The target is dTTP/UTP pyrophosphatase from Actinomycetota.

Target sequence: MRLVLASRSPRRSLLLATAGFPHDIRVSEVDESLFDGESIPDAVLRLSHLKVHSVSRKEGEVVLGADTIVVLDGSALGKPVDPSDAREMLARLSGRAHSVLTGWTAIGDRGERFGFTESRVTFRSLKTSEISSYVDEVQPFDKAGAYALQGDNGRLVADVDGSRANVMGLPLREVVDALEELGIERSAPDR

Starting minibinder sequence: SKERDEKIFKSLNIWYYLFVLRGVPRSEKTIKTFLRYAKRLAKYNPKAKKMLKEFEEYLKKIKR

Backbone model:
């Protein structure tokens, strides 16, 4: 059984590789727009399924897809379209708690598994200069909410309640269990 | 546009799959949103019209 990741996210790829799941990357463009009135849990599940079903799967492959939405005050924060948008998103998140929801779907010859996980993330209170420096240095335009927990080391994030891997883009415990049920074996670490 | 409508239909198909074939419970809010978009596309798209009919029949079955 071979694992295929249906995501361009380097964070998801690193999470899988570090967890002992080597994989190929195969992605098809999908419309990631939310529908007006769609609940966020439903949206992440739908988008994770859409990503997986938009990729051609071969026999002996398990395809894994995911979608992550940052939620503040009941509204989704998408990927920023430019630096000004990124700075505004970070200013809105500053000093507050928000939710991060990841939906995931894995499909293979043995069937499919799917789910979603929610984490609460609390930001430090950020000065305008900290926000500007982060945007300039990190270029967070491929990241929902204009940030990544991976490599943050307390720069933006004060606390995470729940799965940290979920905030990074994959709830690893749930995903690993599903991959093993679908016939993907965890590589033994050779360290 | 036609390309936009095709992308919307693909997402509606995923919701139909999840609701009907996998039996995944969904919020009433999402069901209403699905029906609204499916009804709009059904005016132009025969596949959307068929999907809408099948989904409405499914909803009747689960409500008894």
């Amino acid at each position: 059984m071979r694992l295929v990741l249906a995501s361009r996210s380097p964070r998801r790829s690193l999470l899988l590789a570090t967890a002992g799941f080597p994989h190929d990357i195969r992605v098809s463009e999908v419309d990631e727009s939310l529908f007006d009135g769609e609940s966020i849990p439903d949206a992440v599940l739908r988008l994770s399924h859409l990503k997986v079903h938009s990729v051609s799967r071969k026999e002996g492959e398990v395809v894994l897809g995911a979608d992550t939405i940052v939620v503040l005050d009941g509204s989704a924060l998408g990927k920023p379209v430019d630096p000004s948008d990124a700075r505004e998103m970070l200013a809105r998140l500053s000093g507050r708690a928000h939710s991060v929801l990841t939906g995931w779907t894995a499909i293979g010859d043995r069937g499919e598994r799917f789910g979603f996980t929610e984490s609460r993330v609390t930001f430090r209170s950020l000065k305008t200069s900290e926000i500007s420096s982060y945007v300039d240095e990190v270029q967070p335009f491929d990241k929902a909410g204009a940030y990544a927990l991976q490599g943050d080391n307390g720069r933006l994030v004060a606390d995470v309640d729940g799965s940290r891997a979920n905030v990074m883009g994959l709830p690893l415990r749930e995903v690993v269990d599903a991959l093993e049920e679908l016939g993907i074996e965890r590589s033994a670490p050779d360290r | 546009s036609k390309e936009r409508d095709e992308k919307i239909f693909k997402s509606l198909n995923i919701w139909y799959y999840l609701f009907v074939l996998r039996g995944v419970p969904r919020s009433e809010k999402t069901i209403k949103t699905f029906l609204r978009y499916a009804k709009r596309l059904a005016k132009y798209n025969p596949k959307a019209k068929k999907m809408l009919k099948e989904f409405e029949e499914y909803l009747k079955k689960i409500k008894r």

Nothing here has been measured: all structures and outcomes are computed predictions.

## Trial 1: Val24

The first mutation puts threonine in place of Val24, a binder loop residue that rests against target Phe114. The substitution is predicted to reduce affinity relative to the starting design, which remains the reference, meaning the best design so far. The variant cannot be placed reliably on the target, but a hydroxyl plausibly suits the phenyl ring less well than the methyl it replaces.

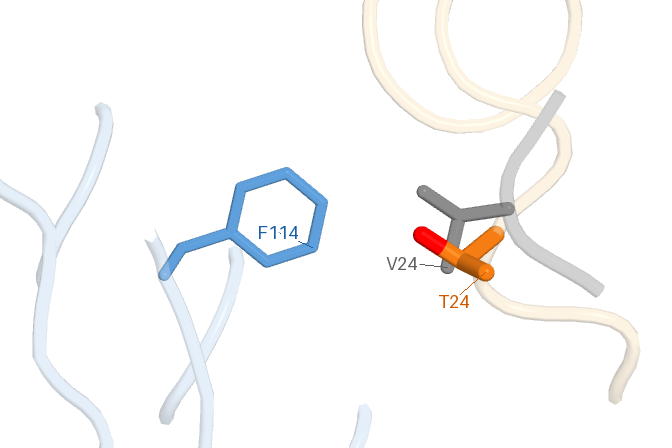
Threonine (new, orange) in place of Val24 (old, gray), with target Phe114 (blue). Dashes in these pictures mark polar contacts in a single prediction; the text goes by what most predictions agree on, which may be fewer bonds.

## Trial 2: Thr33

In the binder's second helix, valine goes in place of Thr33, which hydrogen-bonds to the backbone of target Asp36 and Gly37. With valine present, the binder's hold is expected to loosen, so the reference stands. Val33 lies against target Phe35 and Gly37, and in this design those contacts apparently do not repay the lost hydrogen bonds.

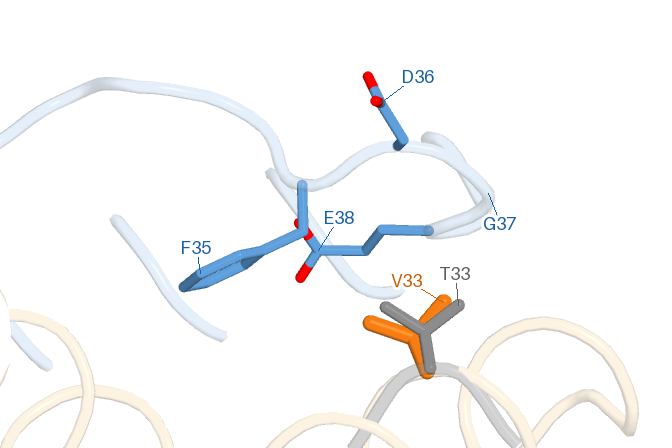
Valine in place of Thr33, with target Phe35, Asp36, Gly37 and Glu38.

## Trial 3: Tyr37

This trial tests lysine in place of Tyr37, a second-helix residue that contacts target Phe35. In predicted binding, the mutation makes the binder far inferior to the reference, and it is dropped. No dependable bound structure emerges. A flexible, charged side chain is probably a poor substitute for a ring beside phenylalanine.

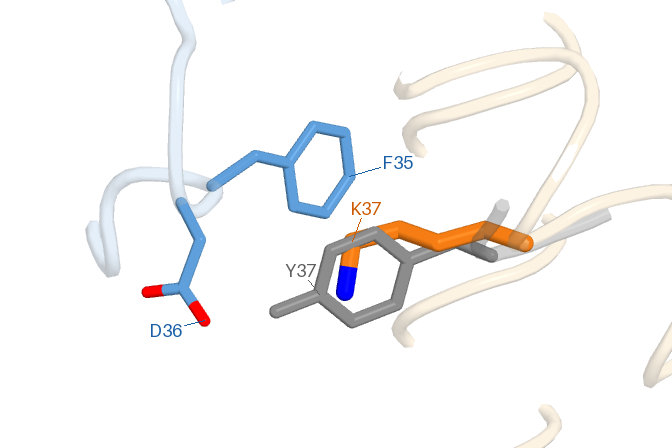
Lysine in place of Tyr37, with target Phe35 and Asp36.

## Trial 4: Leu18

The binder's first helix receives phenylalanine in place of Leu18, which touches target His49. The variant is predicted to bind far worse, and leucine stays. Its position on the target is uncertain, so crowding by the larger, rigid ring is only a possible explanation.

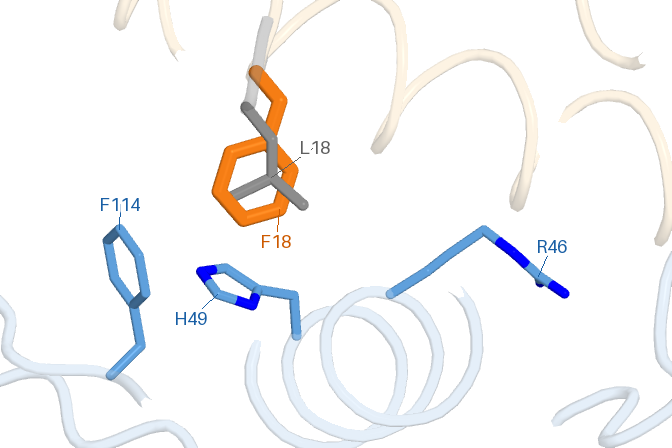
Phenylalanine in place of Leu18, with target Arg46, His49 and Phe114.

## Trial 5: Ser11

Histidine goes in place of Ser11, a first-helix residue that contacts target Phe35 and Arg46 and hydrogen-bonds to the latter. If this mutation is made, binding is expected to be better, and the variant becomes the reference.

His11 keeps serine's partners and also reaches target Asp31, hydrogen-bonding to its side chain and backbone. Elsewhere, binder Arg26 gains a hydrogen bond to the backbone of target Asp42 and binder Thr30 meets target Glu38, while binder Ile8 leaves target Phe35. The gain probably comes from the longer reach of the imidazole, which can both donate and accept hydrogen bonds and so link the target's loop and helix.

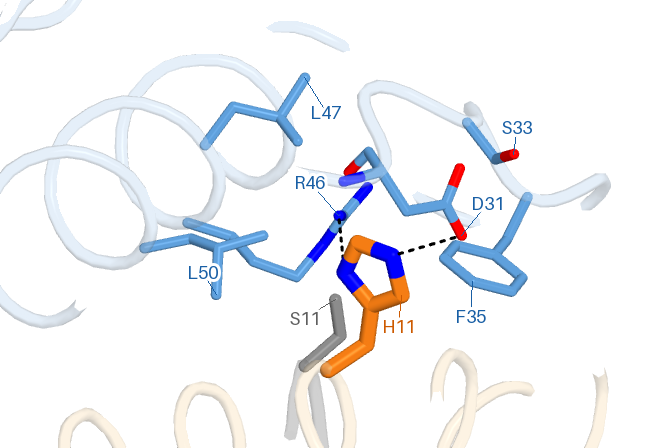
Histidine in place of Ser11, with target residues including Asp31, Phe35 and Arg46.

## Trial 6: Ile14

The mutation is valine in place of Ile14, which sits in the first helix against target Arg46, His49 and Leu50. Modeling suggests that the binder roughly retains its affinity, and the reference is unchanged. Val14 still touches Arg46 and Leu50 but not His49, which implies that this particular contact contributes little.

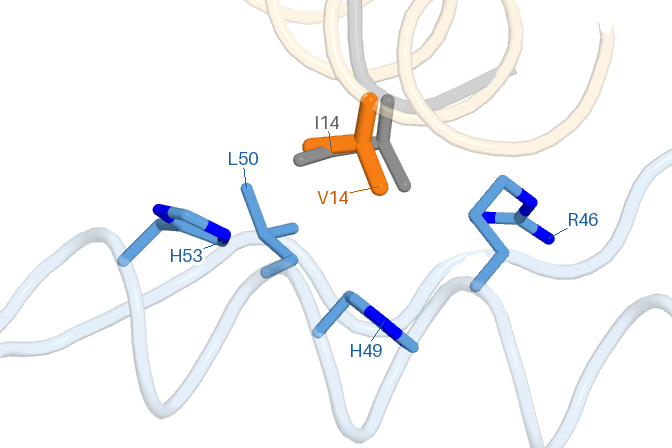
Valine in place of Ile14, with target Arg46, His49, Leu50 and His53.

## Trial 7: Leu18

Phenylalanine in place of Leu18 returns, now alongside binder His11, with the leucine still touching target His49. The substitution reduces computed affinity and is not kept.

This time a bound structure is available, with Phe18 against target Leu45, His49 and Phe114 and a new backbone hydrogen bond between binder Thr30 and target Gly37. However, binder Arg22 loses its salt bridge to target Glu112, and binder Arg26 and Ser27 lose backbone-mediated hydrogen bonds with target Asp42. The bulkier ring seems to gain its contacts by displacing neighboring polar interactions.

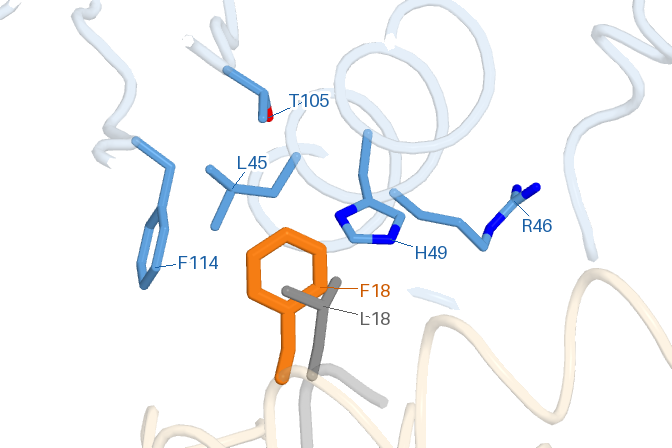
Phenylalanine in place of Leu18, with target residues including Leu45, His49 and Phe114.

## Trial 8: Ile14 and Thr30

This trial combines tyrosine in place of Ile14 with tyrosine in place of Thr30. Ile14 contacts target Arg46, His49 and Leu50. Thr30, in the second helix, touches target Glu38 and hydrogen-bonds to target Asp42 and the Ser39 backbone. With both tyrosines present, the binder's hold is predicted to loosen greatly, and neither is adopted. The variant finds no convincing placement. Either ring may be too large for its site, but their effects cannot be separated.

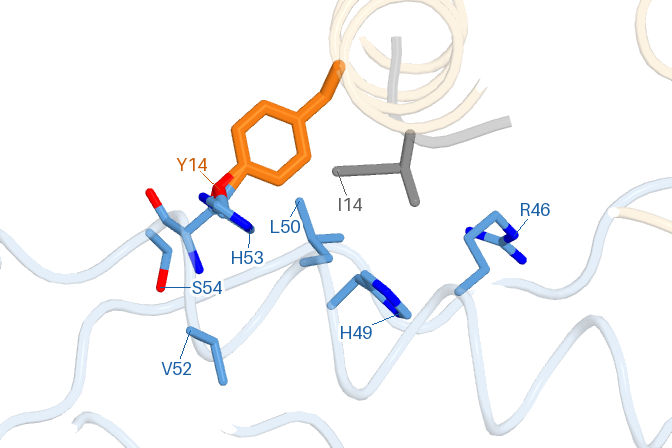
Tyrosine in place of Ile14, with target residues including Arg46, His49, Leu50 and His53.

## Trial 9: Arg26

The binder's loop receives leucine in place of Arg26, which lies against target Asp42, forming a salt bridge with it and a hydrogen bond to its backbone. In predicted binding, the mutation makes the binder far superior to the reference, which it now replaces.

Leu26 keeps only the packing against Asp42, so the contacts do not explain the gain. One possibility is that an exposed salt bridge is worth little in water, while a less flexible, nonpolar side chain settles the loop more readily.

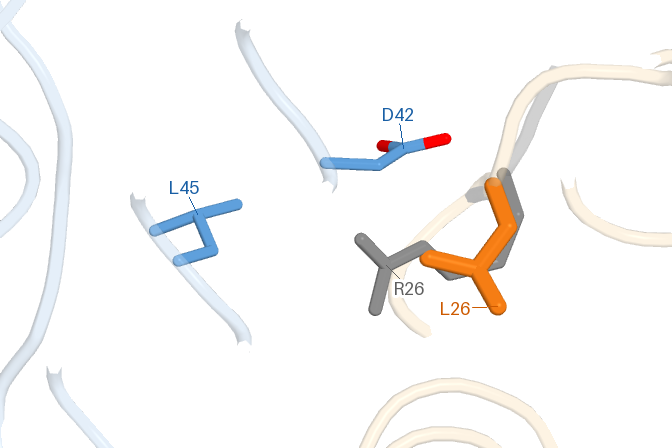
Leucine in place of Arg26, with target Asp42 and Leu45.

## Trial 10: Leu18

Glutamine goes in place of Leu18, which in the new reference contacts target Leu45, Arg46 and His49. The variant is computed to bind far worse and is discarded. Its bound arrangement is unresolved. Glutamine is close to leucine in size, so the likely cost is burying a polar amide against the target helix.

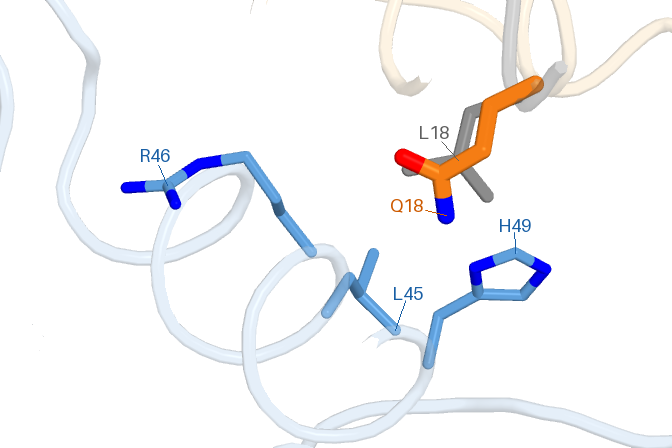
Glutamine in place of Leu18, with target Leu45, Arg46 and His49.

## Trial 11: Thr33 and Tyr44

The second helix takes valine in place of Thr33 and threonine in place of Tyr44. Thr33 now only grazes target Phe35, Gly37 and Glu38, and Tyr44 has no lasting contact with the target. If both mutations are made, binding is expected to be better, and both enter the reference.

Val33 settles against target Phe35 and Gly37, while Thr44 remains unengaged. Unlike in trial 2, Thr33 has no steady hydrogen bonds to give up, which may let a nonpolar replacement pay off. The mutation at position 44 could also act indirectly, so neither can be credited alone.

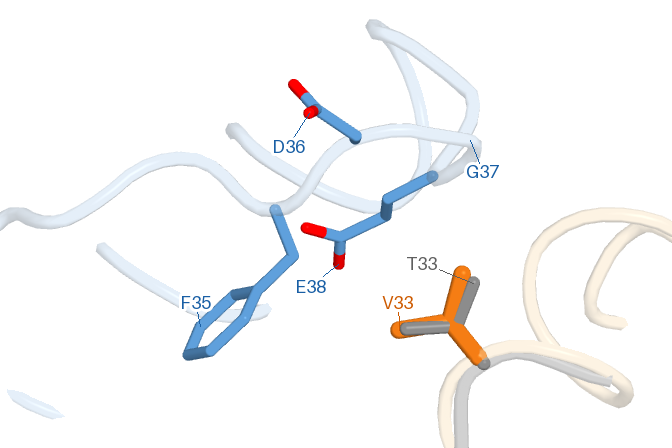
Valine in place of Thr33, with target Phe35, Asp36, Gly37 and Glu38.

## Trial 12: Leu18

This trial tests glutamate in place of Leu18, which currently touches target Leu45 and His49. Modeling suggests a large loss of affinity, and leucine is retained. No trustworthy complex results. Burying a charge in this partly nonpolar site is probably costly, and nearby target Glu112 may add repulsion.

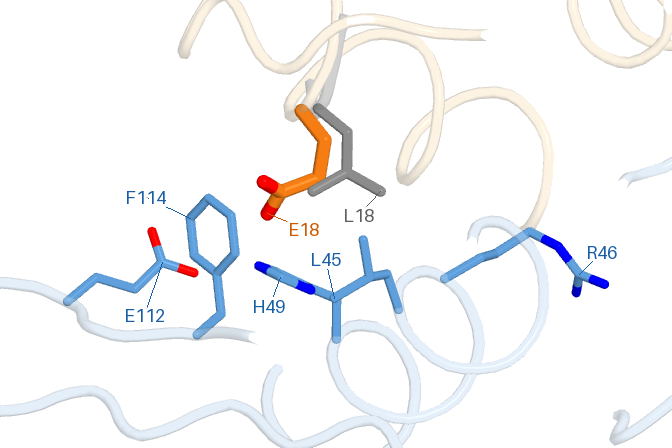
Glutamate in place of Leu18, overlaid on the earlier design's pose, with target residues including Leu45, His49 and Glu112.

## Trial 13: Ser27

Lysine goes in place of Ser27, a loop residue that hydrogen-bonds to target Asp42 through both backbone and hydroxyl. The substitution is predicted to reduce affinity, and the reference stands.

Lys27 keeps the backbone bond and touches target Ser39, but the side-chain bond is gone. Binder Leu18 and Lys29 gain contacts with target Phe114 and Ser39, respectively, while binder Thr30 leaves target Glu38. Asp42 appears better served by a short, well-placed hydroxyl than by a long, positively charged chain.

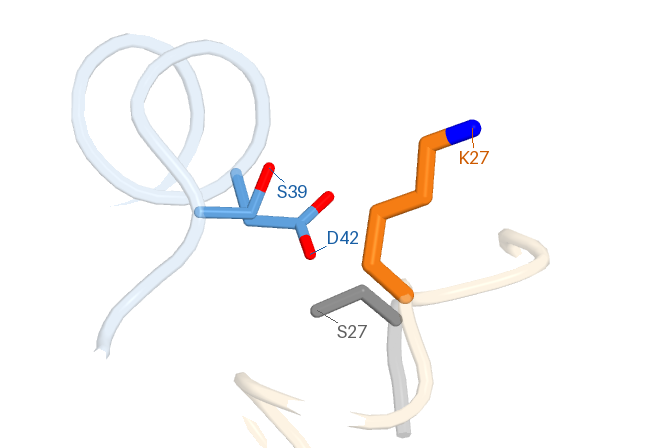
Lysine in place of Ser27, with target Ser39 and Asp42.

## Trial 14: Tyr17 and Leu26

Phenylalanine in place of Tyr17 is paired with isoleucine in place of Leu26. Tyr17, in the first helix, contacts target His49 and Glu112 and hydrogen-bonds to the latter, while Leu26 rests on target Asp42. With both mutations present, the binder's hold is expected to loosen, and neither is kept.

The new residues keep the same packing partners, but the hydrogen bond to Glu112 disappears and binder Arg22 leaves target Phe114. The missing hydroxyl is a plausible cause, although isoleucine's different branching may also matter.

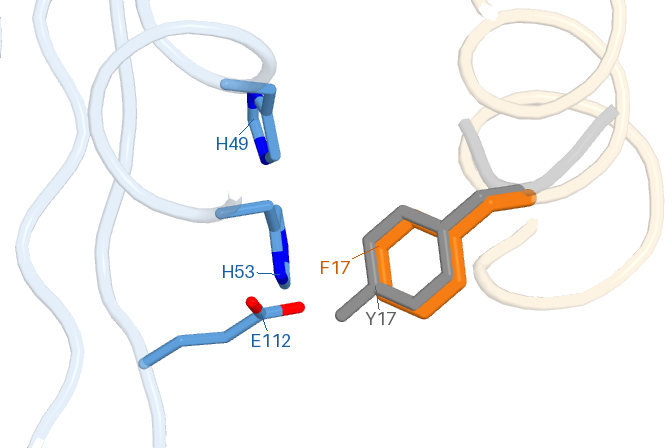
Phenylalanine in place of Tyr17, with target His49, His53 and Glu112.

## Trial 15: Tyr17 and Tyr37

This trial combines histidine in place of Tyr17, the partner of target His49 and Glu112, with methionine in place of Tyr37, the partner of target Phe35. In predicted binding, the pair leaves the binder on par with the reference, which is retained.

His17 gives up tyrosine's packing but still hydrogen-bonds to Glu112, and Met37 still contacts Phe35. A donor at 17 and a sizable nonpolar group at 37 may therefore suffice, though opposing effects could be canceling.

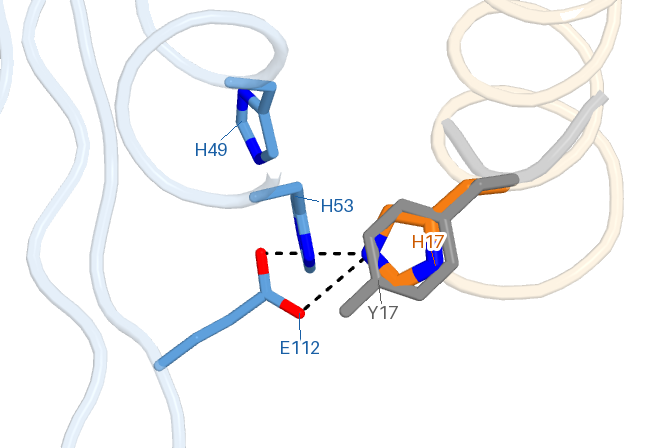
Histidine in place of Tyr17, with target His49, His53 and Glu112.

## Trial 16: Arg4

Alanine goes in place of Arg4, which lies early in the first helix and makes no consistent contact with the target. The variant is predicted to bind about equally and is not carried forward. Ala4 is likewise unengaged, which probably explains the tolerance. Binder His11 loses its hydrogen bond to the backbone of target Asp31 at no apparent cost.

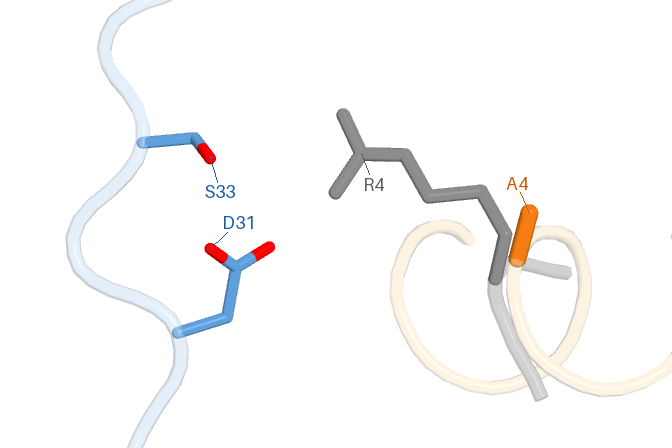
Alanine in place of Arg4, with target Asp31 and Ser33.

## Trial 17: Lys10

The first helix receives arginine in place of Lys10, which only brushes target Leu50. If this mutation is made, binding is expected to be comparable, and the reference stands. Arg10 makes fuller contact with Leu50, but packing at this edge of the interface seems to add little.

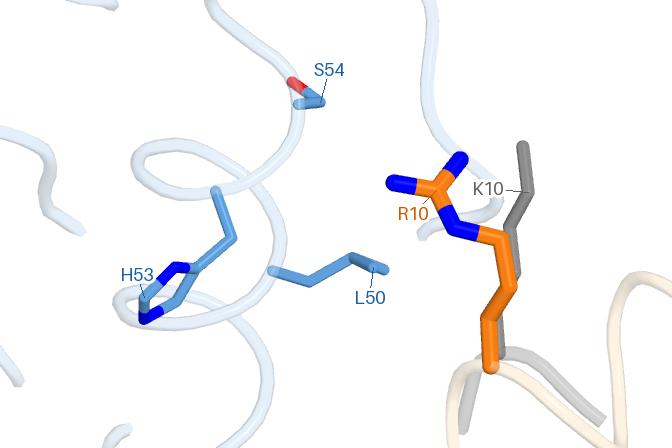
Arginine in place of Lys10, with target Leu50, His53 and Ser54.

## The resulting design

The best design is the reference established in trial 11. It carries histidine in place of Ser11, leucine in place of Arg26, valine in place of Thr33 and threonine in place of Tyr44. It is predicted to bind far better than the starting design, and its interface is modeled with confidence.

Final sequence: SKERDEKIFKHLNIWYYLFVLRGVPLSEKTIKVFLRYAKRLAKTNPKAKKMLKEFEEYLKKIKR

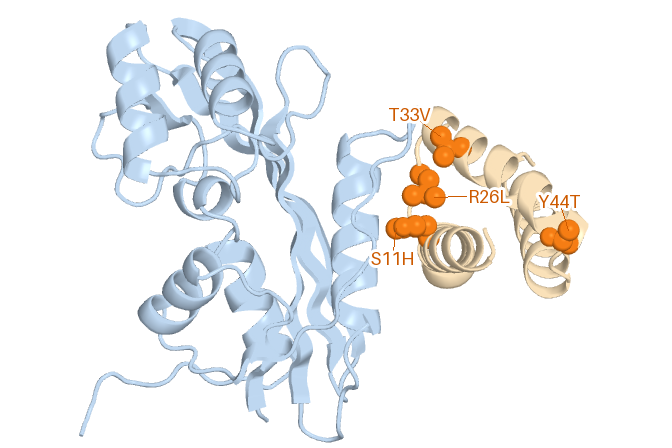
The whole final complex, with the target pale blue, the binder pale orange and side chains that differ from the start as orange spheres.

## What the predictions favor

Along the binder's first helix, the predictions favor histidine at 11 to link target Asp31 and Arg46, and a branched aliphatic residue at 14 against target Arg46 and Leu50. Position 17 appears to need a hydrogen-bond donor for target Glu112, which also pairs with binder Arg22. Position 18 favors leucine against target Leu45 and His49.

In the binder's loop, they favor valine at 24 against target Phe114, with leucine at 26 and serine at 27 beside target Asp42. In the second helix, Thr30 offers Asp42 another hydroxyl, although it is never tested alone. Target Phe35 is covered by tyrosine, or perhaps methionine, at 37. Valine at 33 may help there too, provided threonine's hydrogen bonds to the target backbone are already absent.

The changes to avoid are aromatic, polar or acidic residues at 18, threonine at 24, arginine at 26, lysine at 27 or 37, and tyrosines at 14 and 30 together. Binder positions 4 and 10 appear tolerant. Overall, predicted binding to this target benefits more from side chains that match their sites in size and polarity than from added bulk or opposite charge.